Scientist: The target is a galectin from Clupeocephala, possibly a single domain: MADAHSSSNLVPVLFSFSELSRPSSVPLGSGSEVLIQKFLSIYGHQIDVHRKLVLQCFSEEWGQYVDLPKGFTVTERCRLRLVPLQMHVSSVHTPGFSLDVC
The starting antibody Fv is: VH: QVQLVQSGAEVKKPGASVKVSCKASGYTFTSKYMHWVRQAPGQGLEYMGWIYPKNGETNYAQKFQGRVTMTRDTSISTVYMEVRRLRSDDTAVYYCATRIDGTSVWGQGTLVTVSS VL: DIVMTQSPSSLSASVGDRVTITCRASQNIIAFLHWYQHEPGKAPKLLIYAANKLAGGVTSRFSGSGSGTDFTLTISTLQPEDFATYYCLQYYNDSSTFGGGTKVDIK

The two are predicted to dock like this:
């Protein structure tokens, strides 16, 4: 399946960081680590420090960005953003890069 | 264009403190983190920590917790790094560094020699 | 702290050789890894950021690969000016760490 149609299994995704946005694509079923690698590929020249970053997706249901659900995989076109944890830092957080959804 | 200029070499005795300055020019000082790295003679590079000049937030590598203090003076675009309770194994070249748009800029290095 | 194990600690190679250097992280760091070149008496120089992105002004003879825990720096055609020590640096969490370095001697 994947070998014969590798280019046809890409899903369009909008990647946003620091008020910038770039449309791109990822393989169907891509999880959070692949998505973060994609953010680093696009925006890595601007990501200098290990401030805790939160990966978020736009929820059509709620009309806003929400933290990426645990176990998320890309199944359809979506909008993602990577934001500093400081936007909502007022609680206990895990060290390093955080993708946890409460 | 982008430049980091450090203070001159220092000779200190064990138990003293040293404060190294790093003056930045050619970019928006408050927009980039400043990192400190050292290299003792015959040794590899050792990461010490960072300061974010906009708000003064710092993070120190565990080895240096409690002995190192980083501060900044935004009016003169300068970062300071102080090591207290110096030991002979603190003899090293100390570098400040920043990353700008996919490249790095380093100070010229400051030799700190700790000897009895 | 995340421990970065770099190998080999030293190597000798001829001009024109393909050289590979590895770093292994003690935990998953995704792609939060830099490679530096350091010549004695000079400041270090960033070669590769984010595991595989070539830094500005760096020759395309250098390339980086890997993700997760295993990372490789490759020099495709070793040149006399590549005599240096090479370091990986993880920046995954608040406390960055360097690998132990790989000294490259040119025959």
């Amino acid at each position: 399946m994947a070998d014969a149609h590798s280019s046809s299994n890409l899903v369009p995704v909008l990647f946003s960081f620091s008020e910038l946005s770039r449309p791109s694509s990822v393989p169907l079923g891509s999880g959070s680590e692949v998505l973060i690698q994609k953010f680093l590929s696009i925006y890595g020249h601007q990501i200098d420090v290990h401030r805790k970053l939160v990966l978020q997706c736009f929820s059509e249901e709620w009309g806003q960005y929400v933290d990426l659900p645990k176990g998320f995989t890309v199944t359809e076109r979506c909008r993602l953003r990577l934001v500093p944890l400081q936007m909502h830092v007022s609680s206990v957080h895990t060290p390093g890069f955080s993708l946890d959804v409460c | 264009q982008v430049q980091l200029v450090q203070s001159g070499a220092e000779v200190k005795k064990p138990g003293a403190s040293v404060k190294v300055s790093c003056k930045a020019s050619g970019y928006t000082f408050t927009s980039k983190y400043m990192h400190w790295v050292r290299q003792a003679p015959g040794q590899g590079l050792e990461y010490m920590g960072w300061i974010y000049p906009k708000n003064g937030e710092t993070n120190y590598a565990q080895k240096f917790q409690g002995r190192v203090t980083m501060t900044r003076d935004t009016s003169i675009s300068t970062v300071y790094m102080e090591v207290r309770r110096l030991r002979s194994d603190d003899t090293a070249v100390y570098y400040c560094a920043t990353r700008i748009d996919g490249t790095s800029v380093w100070g010229q290095g400051t030799l700190v020699t700790v000897s009895s | 702290d995340i421990v970065m194990t770099q190998s080999p600690s030293s190597l000798s190679a001829s001009v024109g050789d393909r050289v590979t250097i590895t770093c292994r992280a003690s935990q998953n760091i995704i792609a939060f890894l830099h490679w530096y070149q350091h010549e004695p008496g000079k400041a270090p120089k960033l070669l590769i950021y984010a595991a595989n992105k070539l830094a500005g002004g760096v020759t395309s003879r250098f390339s980086g690969s890997g993700s997760g825990t295993d990372f490789t720096l490759t020099i495709s055609t070793l040149q006399p000016e590549d005599f240096a020590t090479y370091y990986c640096l993880q920046y995954y969490n608040d406390s960055s760490t360097f690998g132990g370095g790989t000294k490259v001697d040119i025959k």
Where do they meet?

Colleague: Along a target helix, Glu33 to His45, and the following loop, Ile47 to Lys52. The light chain mainly covers the helix and the heavy chain the loop. Antibody residues carry H: or L: and are numbered sequentially along each chain; unprefixed residues are the target's. Every structure and binding outcome here is computed, not measured.

Scientist: What does H:R99Y + L:A31G do?

Colleague: Predicted affinity increases. In CDR-H3, H:Arg99 had a salt bridge to Asp48 and hydrogen bonds to the Gly44 and Ile47 backbone. Tyrosine keeps the Gly44 bond and lies against His45, Ile47 and Asp48, while H:Gly102 gains a backbone bond to His45. In CDR-L1, L:Gly31 only grazes Leu40. Broader packing may offset the lost charge pair, though neither mutation is isolated. This becomes the best design so far.

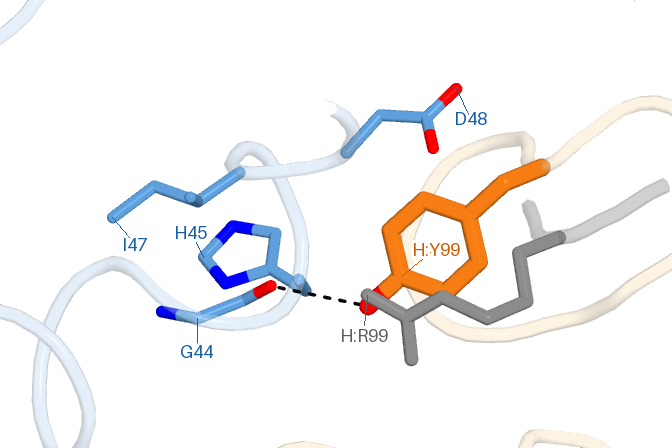
H:R99Y beside Gly44, His45, Ile47 and Asp48, with the old side chain gray, the new orange and target residues blue. The close-ups each come from a single predicted structure, whose polar contacts are dashed; some don't hold up in repeat predictions, and the text doesn't count them.

Scientist: And H:Y99S + L:F32W + L:Y92R on top of that?

Colleague: Predicted binding is greatly reduced, with no reliable pose. Serine probably cannot replace the packing of H:Tyr99, and tryptophan may crowd Ile36 and Leu40, where L:Phe32 of CDR-L1 sat. L:Tyr92, in CDR-L3, had no lasting contact.

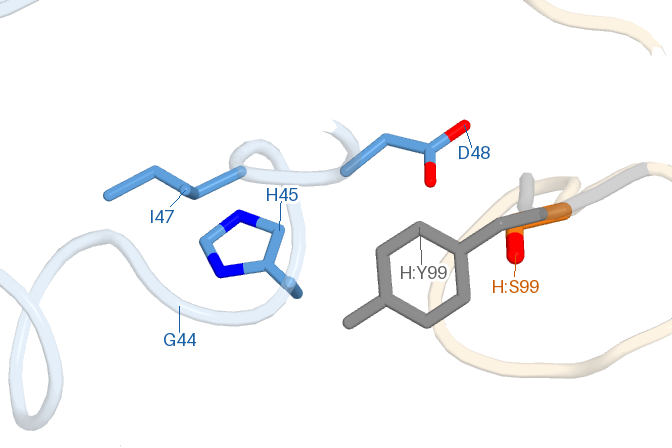
H:Y99S on the earlier pose, near Gly44, His45, Ile47 and Asp48.

Scientist: How about L:F32Y + L:Y49H + L:Y92H?

Colleague: Predicted affinity is far lower, and the placement is uncertain. The mutant adds a hydroxyl beside the hydrophobic Ile36 and Leu40, and shrinks the framework ring that lay on Gly44 and His45. Either could cost packing.

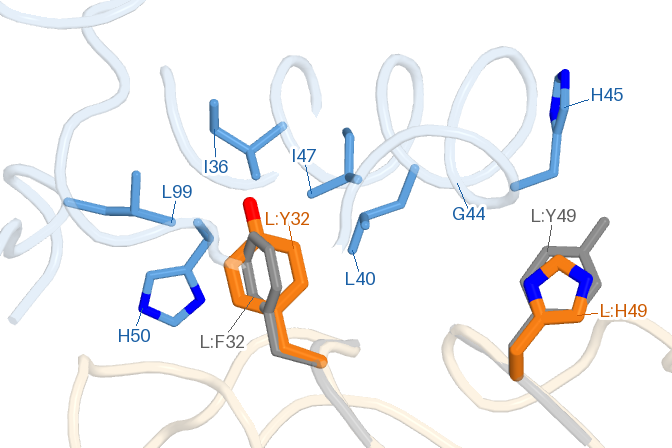
L:F32Y + L:Y49H on the earlier pose, near Ile36, Leu40, Gly44 and His45.

Scientist: H:G102A + L:F32N + L:Y91E?

Colleague: It underperforms badly in silico, finding no dependable pose. Asparagine is a poor chemical match for Ile36 and Leu40, glutamate in CDR-L3 might repel Asp48, and alanine could disturb the backbone bond from H:Gly102 to His45.

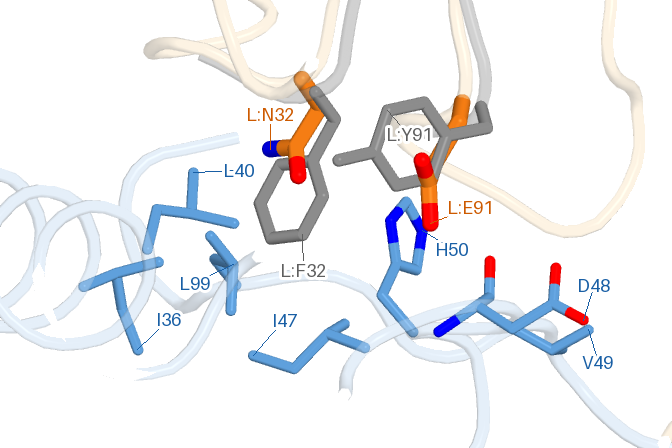
L:Y91E + L:F32N on the earlier pose, near Ile36, Leu40, Asp48 and His50.

Scientist: What happens with L:I30Q + L:G31S + L:Y49R?

Colleague: Predicted affinity decreases sharply, and the complex is poorly defined. L:Ile30, in CDR-L1, rested on Glu33, Ile36 and Gln37, where polar glutamine may fit less well. The ring against Gly44 and His45 goes too.

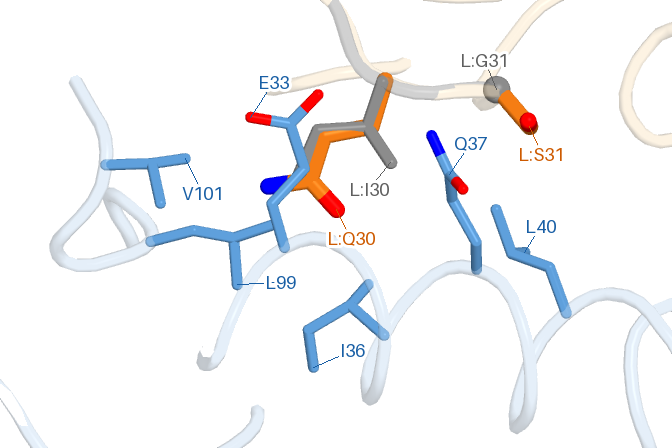
L:I30Q + L:G31S on the earlier pose, near Glu33, Ile36, Gln37 and Leu40.

Scientist: And H:H35L + H:N55D?

Colleague: This mutant is predicted to bind much more weakly. Leucine cannot make the hydrogen bond that H:His35, in CDR-H1, made to Asp48, and it finds no replacement contact. Position 55, in CDR-H2, engages nothing steadily before or after, and H:Tyr99 loses its packing on Ile47.

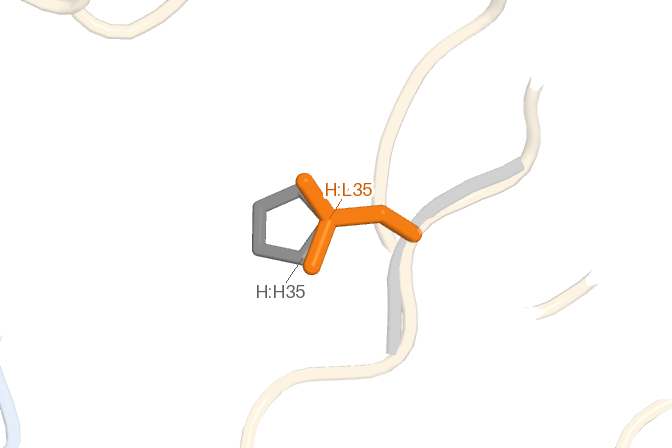
H:H35L with the old binder laid onto the new pose, and no target residue close enough to draw.

Scientist: What about H:Y99R + L:G31S + L:F32L?

Colleague: Predicted binding is heavily reduced, without a trustworthy pose. Arginine at H:99 did engage the target in the starting design, so I suspect the light-chain changes, especially losing the ring on Ile36 and Leu40.

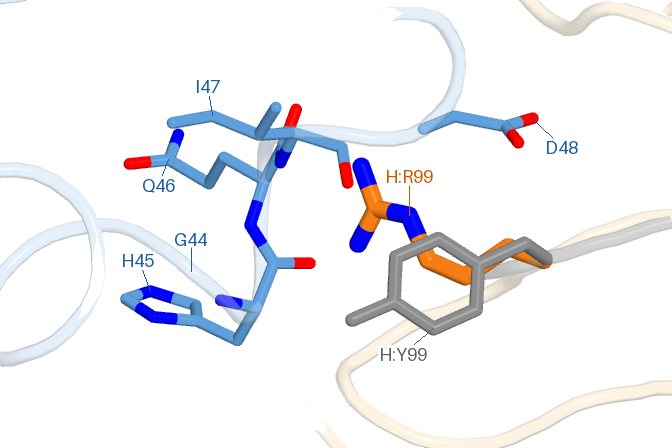
H:Y99R on the earlier pose, near Gly44, His45, Ile47 and Asp48.

Scientist: H:N59P + H:D101E + L:F32Y?

Colleague: Predicted affinity is much lower, and no pose is convincing. H:Asn59 and H:Asp101 only brushed Arg51 and His45, respectively. Proline could distort CDR-H2, or the tyrosine hydroxyl could sit poorly by Ile36 and Leu40.

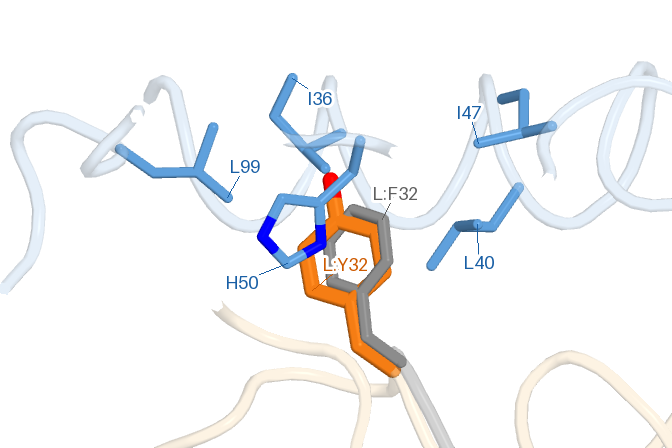
L:F32Y on the earlier pose, near Ile36 and Leu40.

Scientist: And H:E57D + L:G31S + L:F32Y?

Colleague: It strongly underperforms in silico, with uncertain docking. Aspartate shortens a CDR-H2 side chain that only just reached Arg51, and serine adds bulk near Leu40. L:F32Y recurs, but never alone, so its share is unknown.

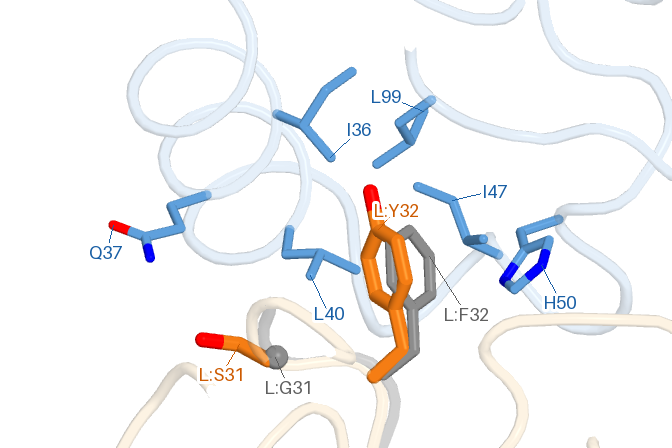
L:F32Y + L:G31S on the earlier pose, near Ile36, Gln37 and Leu40.

Scientist: How does L:F32L + L:Y49F + L:Y92F fare?

Colleague: Predicted affinity decreases steeply, leaving no credible pose. Two mutations merely remove hydroxyls, while leucine replaces the flat ring on Ile36 and Leu40. Shape may matter there as well as hydrophobicity.

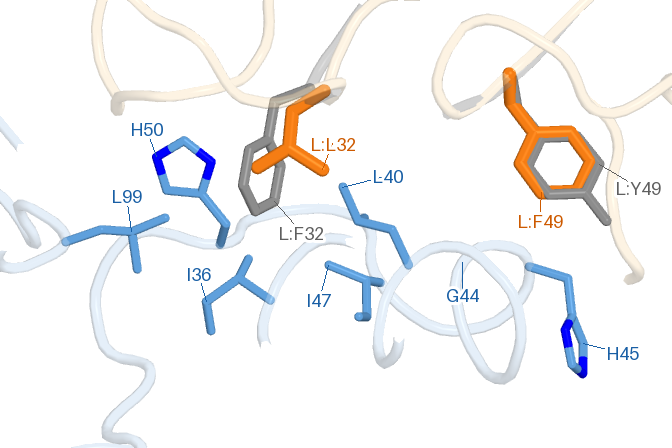
L:F32L + L:Y49F on the earlier pose, near Ile36, Leu40, Gly44 and His45.

Scientist: L:Y91I + L:Y92V + L:N93S?

Colleague: The mutant is predicted to bind far more weakly and has no settled placement. These CDR-L3 residues touched the target lightly at most, around His50, so contacts don't explain it. Two β-branched residues might reshape the loop.

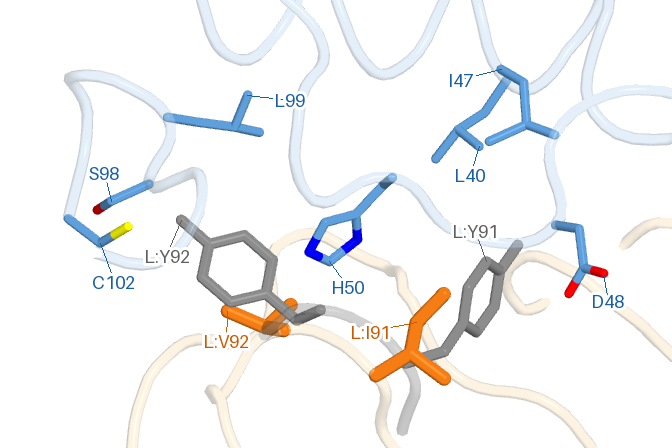
L:Y91I + L:Y92V on the earlier pose, near Leu40, Ile47, Asp48 and His50.

Scientist: What about H:H35L + H:N55D + L:S95R?

Colleague: It outperforms the best design so far in silico and replaces it. H:Leu35 trades the histidine's Asp48 bond for packing on His50, and H:Asp55 forms a salt bridge with Arg51, though H:Tyr33 leaves Asp48. The same heavy-chain pair did poorly before, so L:S95R makes the difference. It has no steady target contact itself, which suggests an indirect effect, perhaps through CDR-L3 shape.

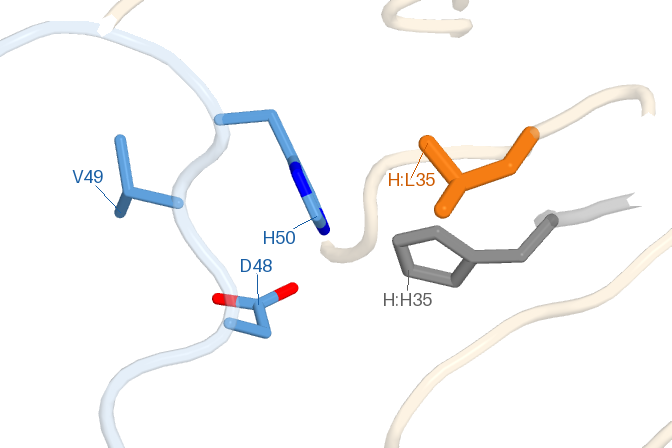
H:H35L beside Asp48, Val49 and His50.

Scientist: From there, H:Y99R + L:Y49L + L:K53Q?

Colleague: Predicted binding is improved, and all three carry forward. H:Arg99 gives up the tyrosine's Gly44 bond but bonds to the backbone of His45 and Ile47, still lying against Asp48. The smaller L:Leu49 keeps only His45. In CDR-L2, L:Gln53 bonds to the Leu40 backbone, where lysine leaned on Ser41. H:Lys32 gains a salt bridge to Asp48, while the bonds from H:Gly102 to His45 and L:Ser96 to His50 disappear. The new polar contacts plausibly outweigh those losses, but no single mutation can take the credit.

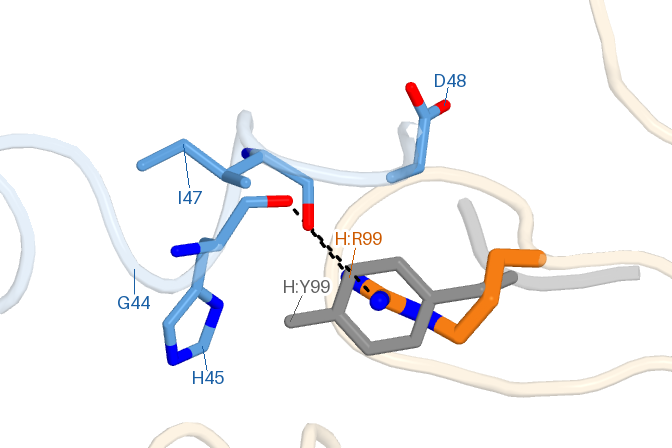
H:Y99R beside Gly44, His45, Ile47 and Asp48.

Scientist: And H:D101T + H:G102S?

Colleague: Predicted binding is essentially unchanged. Both CDR-H3 positions skimmed His45; threonine still does, and serine adds a hydrogen bond to it. That bond may do little more than replace one to water. The best design so far stays.

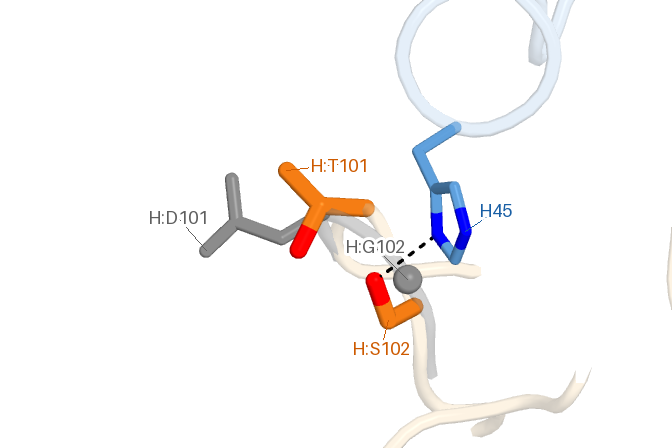
H:G102S + H:D101T beside His45.

Scientist: L:G31V + L:F32A + L:Y92F?

Colleague: Predicted affinity is far lower, and the pose is unreliable. By now L:Phe32 covers Leu53 as well as Ile36 and Leu40, and L:Tyr92 packs against and hydrogen-bonds to Lys52. Removing the first ring and the second's hydroxyl probably weakens both, while valine may crowd Leu40.

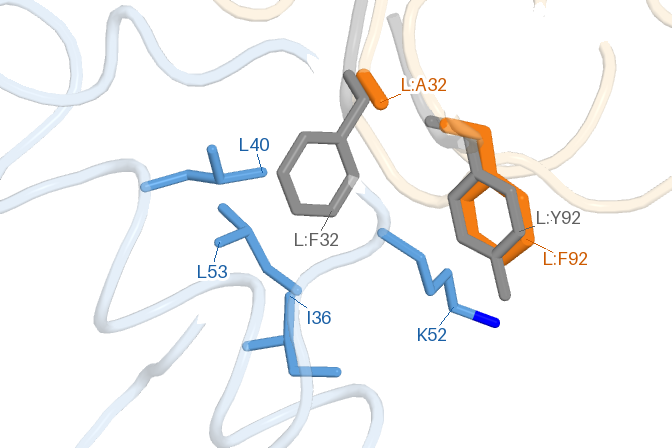
L:Y92F + L:F32A on the earlier pose, near Ile36, Leu40, Lys52 and Leu53.

Scientist: What of H:Y33R + H:Y52S + L:Y91L?

Colleague: It underperforms severely in silico, with no clear binding mode. H:Tyr33, in CDR-H1, lay along Val49, His50 and Arg51 and hydrogen-bonded to Arg51. Arginine would put like charges together there. The other two tyrosines made only glancing contacts.

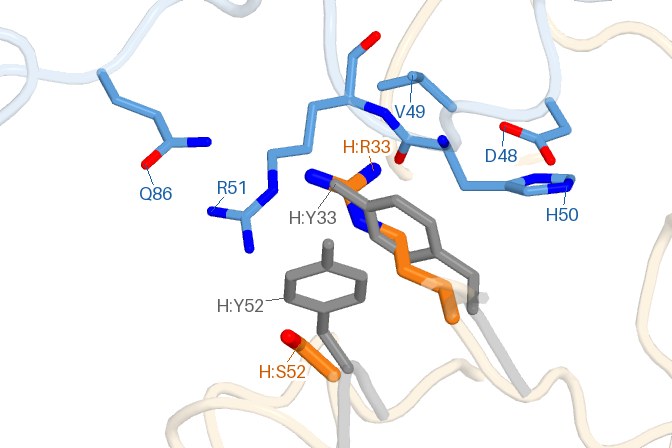
H:Y33R + H:Y52S on the earlier pose, near Val49, His50 and Arg51.

Scientist: H:R99N + L:I30L + L:L49R?

Colleague: Predicted affinity decreases greatly. The short H:Asn99 loses both backbone bonds and hardly reaches Asp48, and L:Leu30 keeps Glu33 and Ile36 but drops Gln37. L:Arg49 adds bonds to the Gly44 and His45 backbone, apparently too little to compensate.

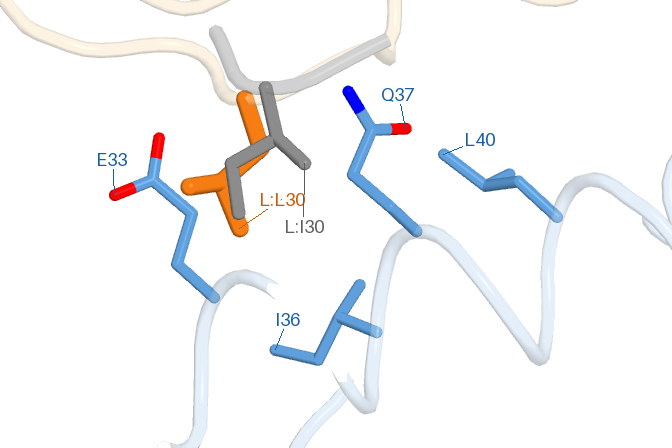
L:I30L beside Glu33, Ile36, Gln37 and Leu40.

Scientist: And H:G102N + L:I30N + L:G31Q?

Colleague: Predicted binding is much reduced, and the antibody sits differently. L:Asn30 leaves the isoleucine's patch and just grazes Val34, L:Gln31 moves from Leu40 toward Gly29 and Thr73, and H:Asn102 has no steady contact. Losing a hydrophobic anchor may let the helix slip.

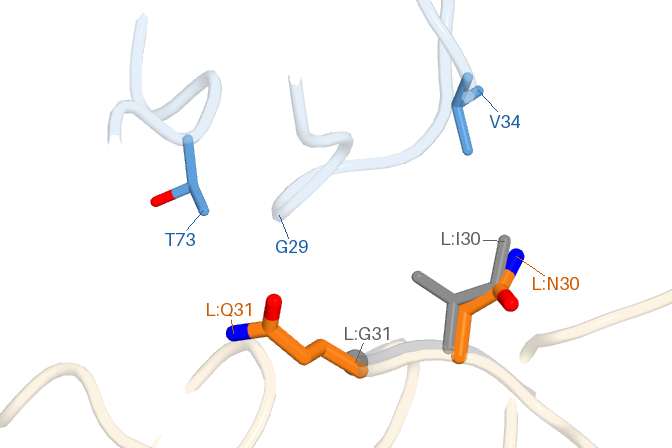
L:I30N + L:G31Q with the old binder laid onto the new pose, near Gly29, Val34 and Thr73.

Scientist: Which design is best overall?

Colleague: The one carrying H:H35L + H:N55D + L:A31G + L:Y49L + L:K53Q + L:S95R, with H:Arg99 restored. Its predicted affinity is far higher than the start's, and its modelled interface is confident: VH: QVQLVQSGAEVKKPGASVKVSCKASGYTFTSKYMLWVRQAPGQGLEYMGWIYPKDGETNYAQKFQGRVTMTRDTSISTVYMEVRRLRSDDTAVYYCATRIDGTSVWGQGTLVTVSS VL: DIVMTQSPSSLSASVGDRVTITCRASQNIIGFLHWYQHEPGKAPKLLILAANQLAGGVTSRFSGSGSGTDFTLTISTLQPEDFATYYCLQYYNDRSTFGGGTKVDIK

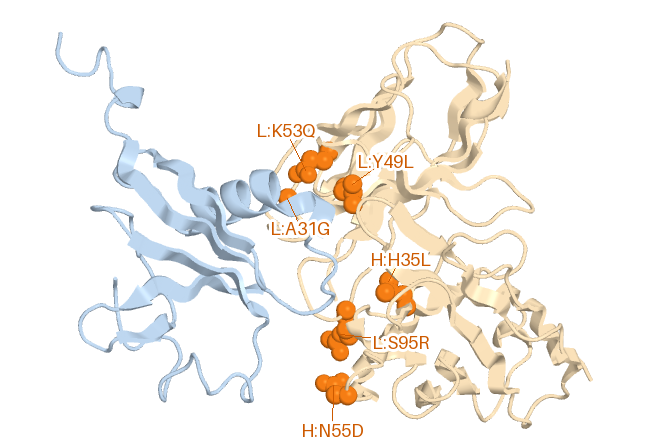
The final complex, target pale blue and binder pale orange, with side chains that differ from the start as orange spheres.

Scientist: So what does this target want?

Colleague: On the helix, the predictions favor hydrophobic cover: L:Ile30 against Glu33, Ile36 and Gln37, and L:Phe32 against Ile36 and Leu40, reaching Leu53. They also favor hydrogen bonds to exposed backbone, from L:Gln53 to Leu40 and from a long side chain at H:99, arginine or tyrosine, near the helix end.

On the loop, they favor complementary charges, H:Lys32 for Asp48 and H:Glu57 for Arg51. H:Tyr33, H:Leu35 and H:Trp50 pack around His50, and L:Tyr92 holds Lys52. Leucine at H:35 is favored together with L:Arg95.

They disfavor replacing L:Phe32 or L:Ile30, shortening H:99, bulk at L:31 and positive charge facing Arg51. Those changes always came with others, so each warning is an inference.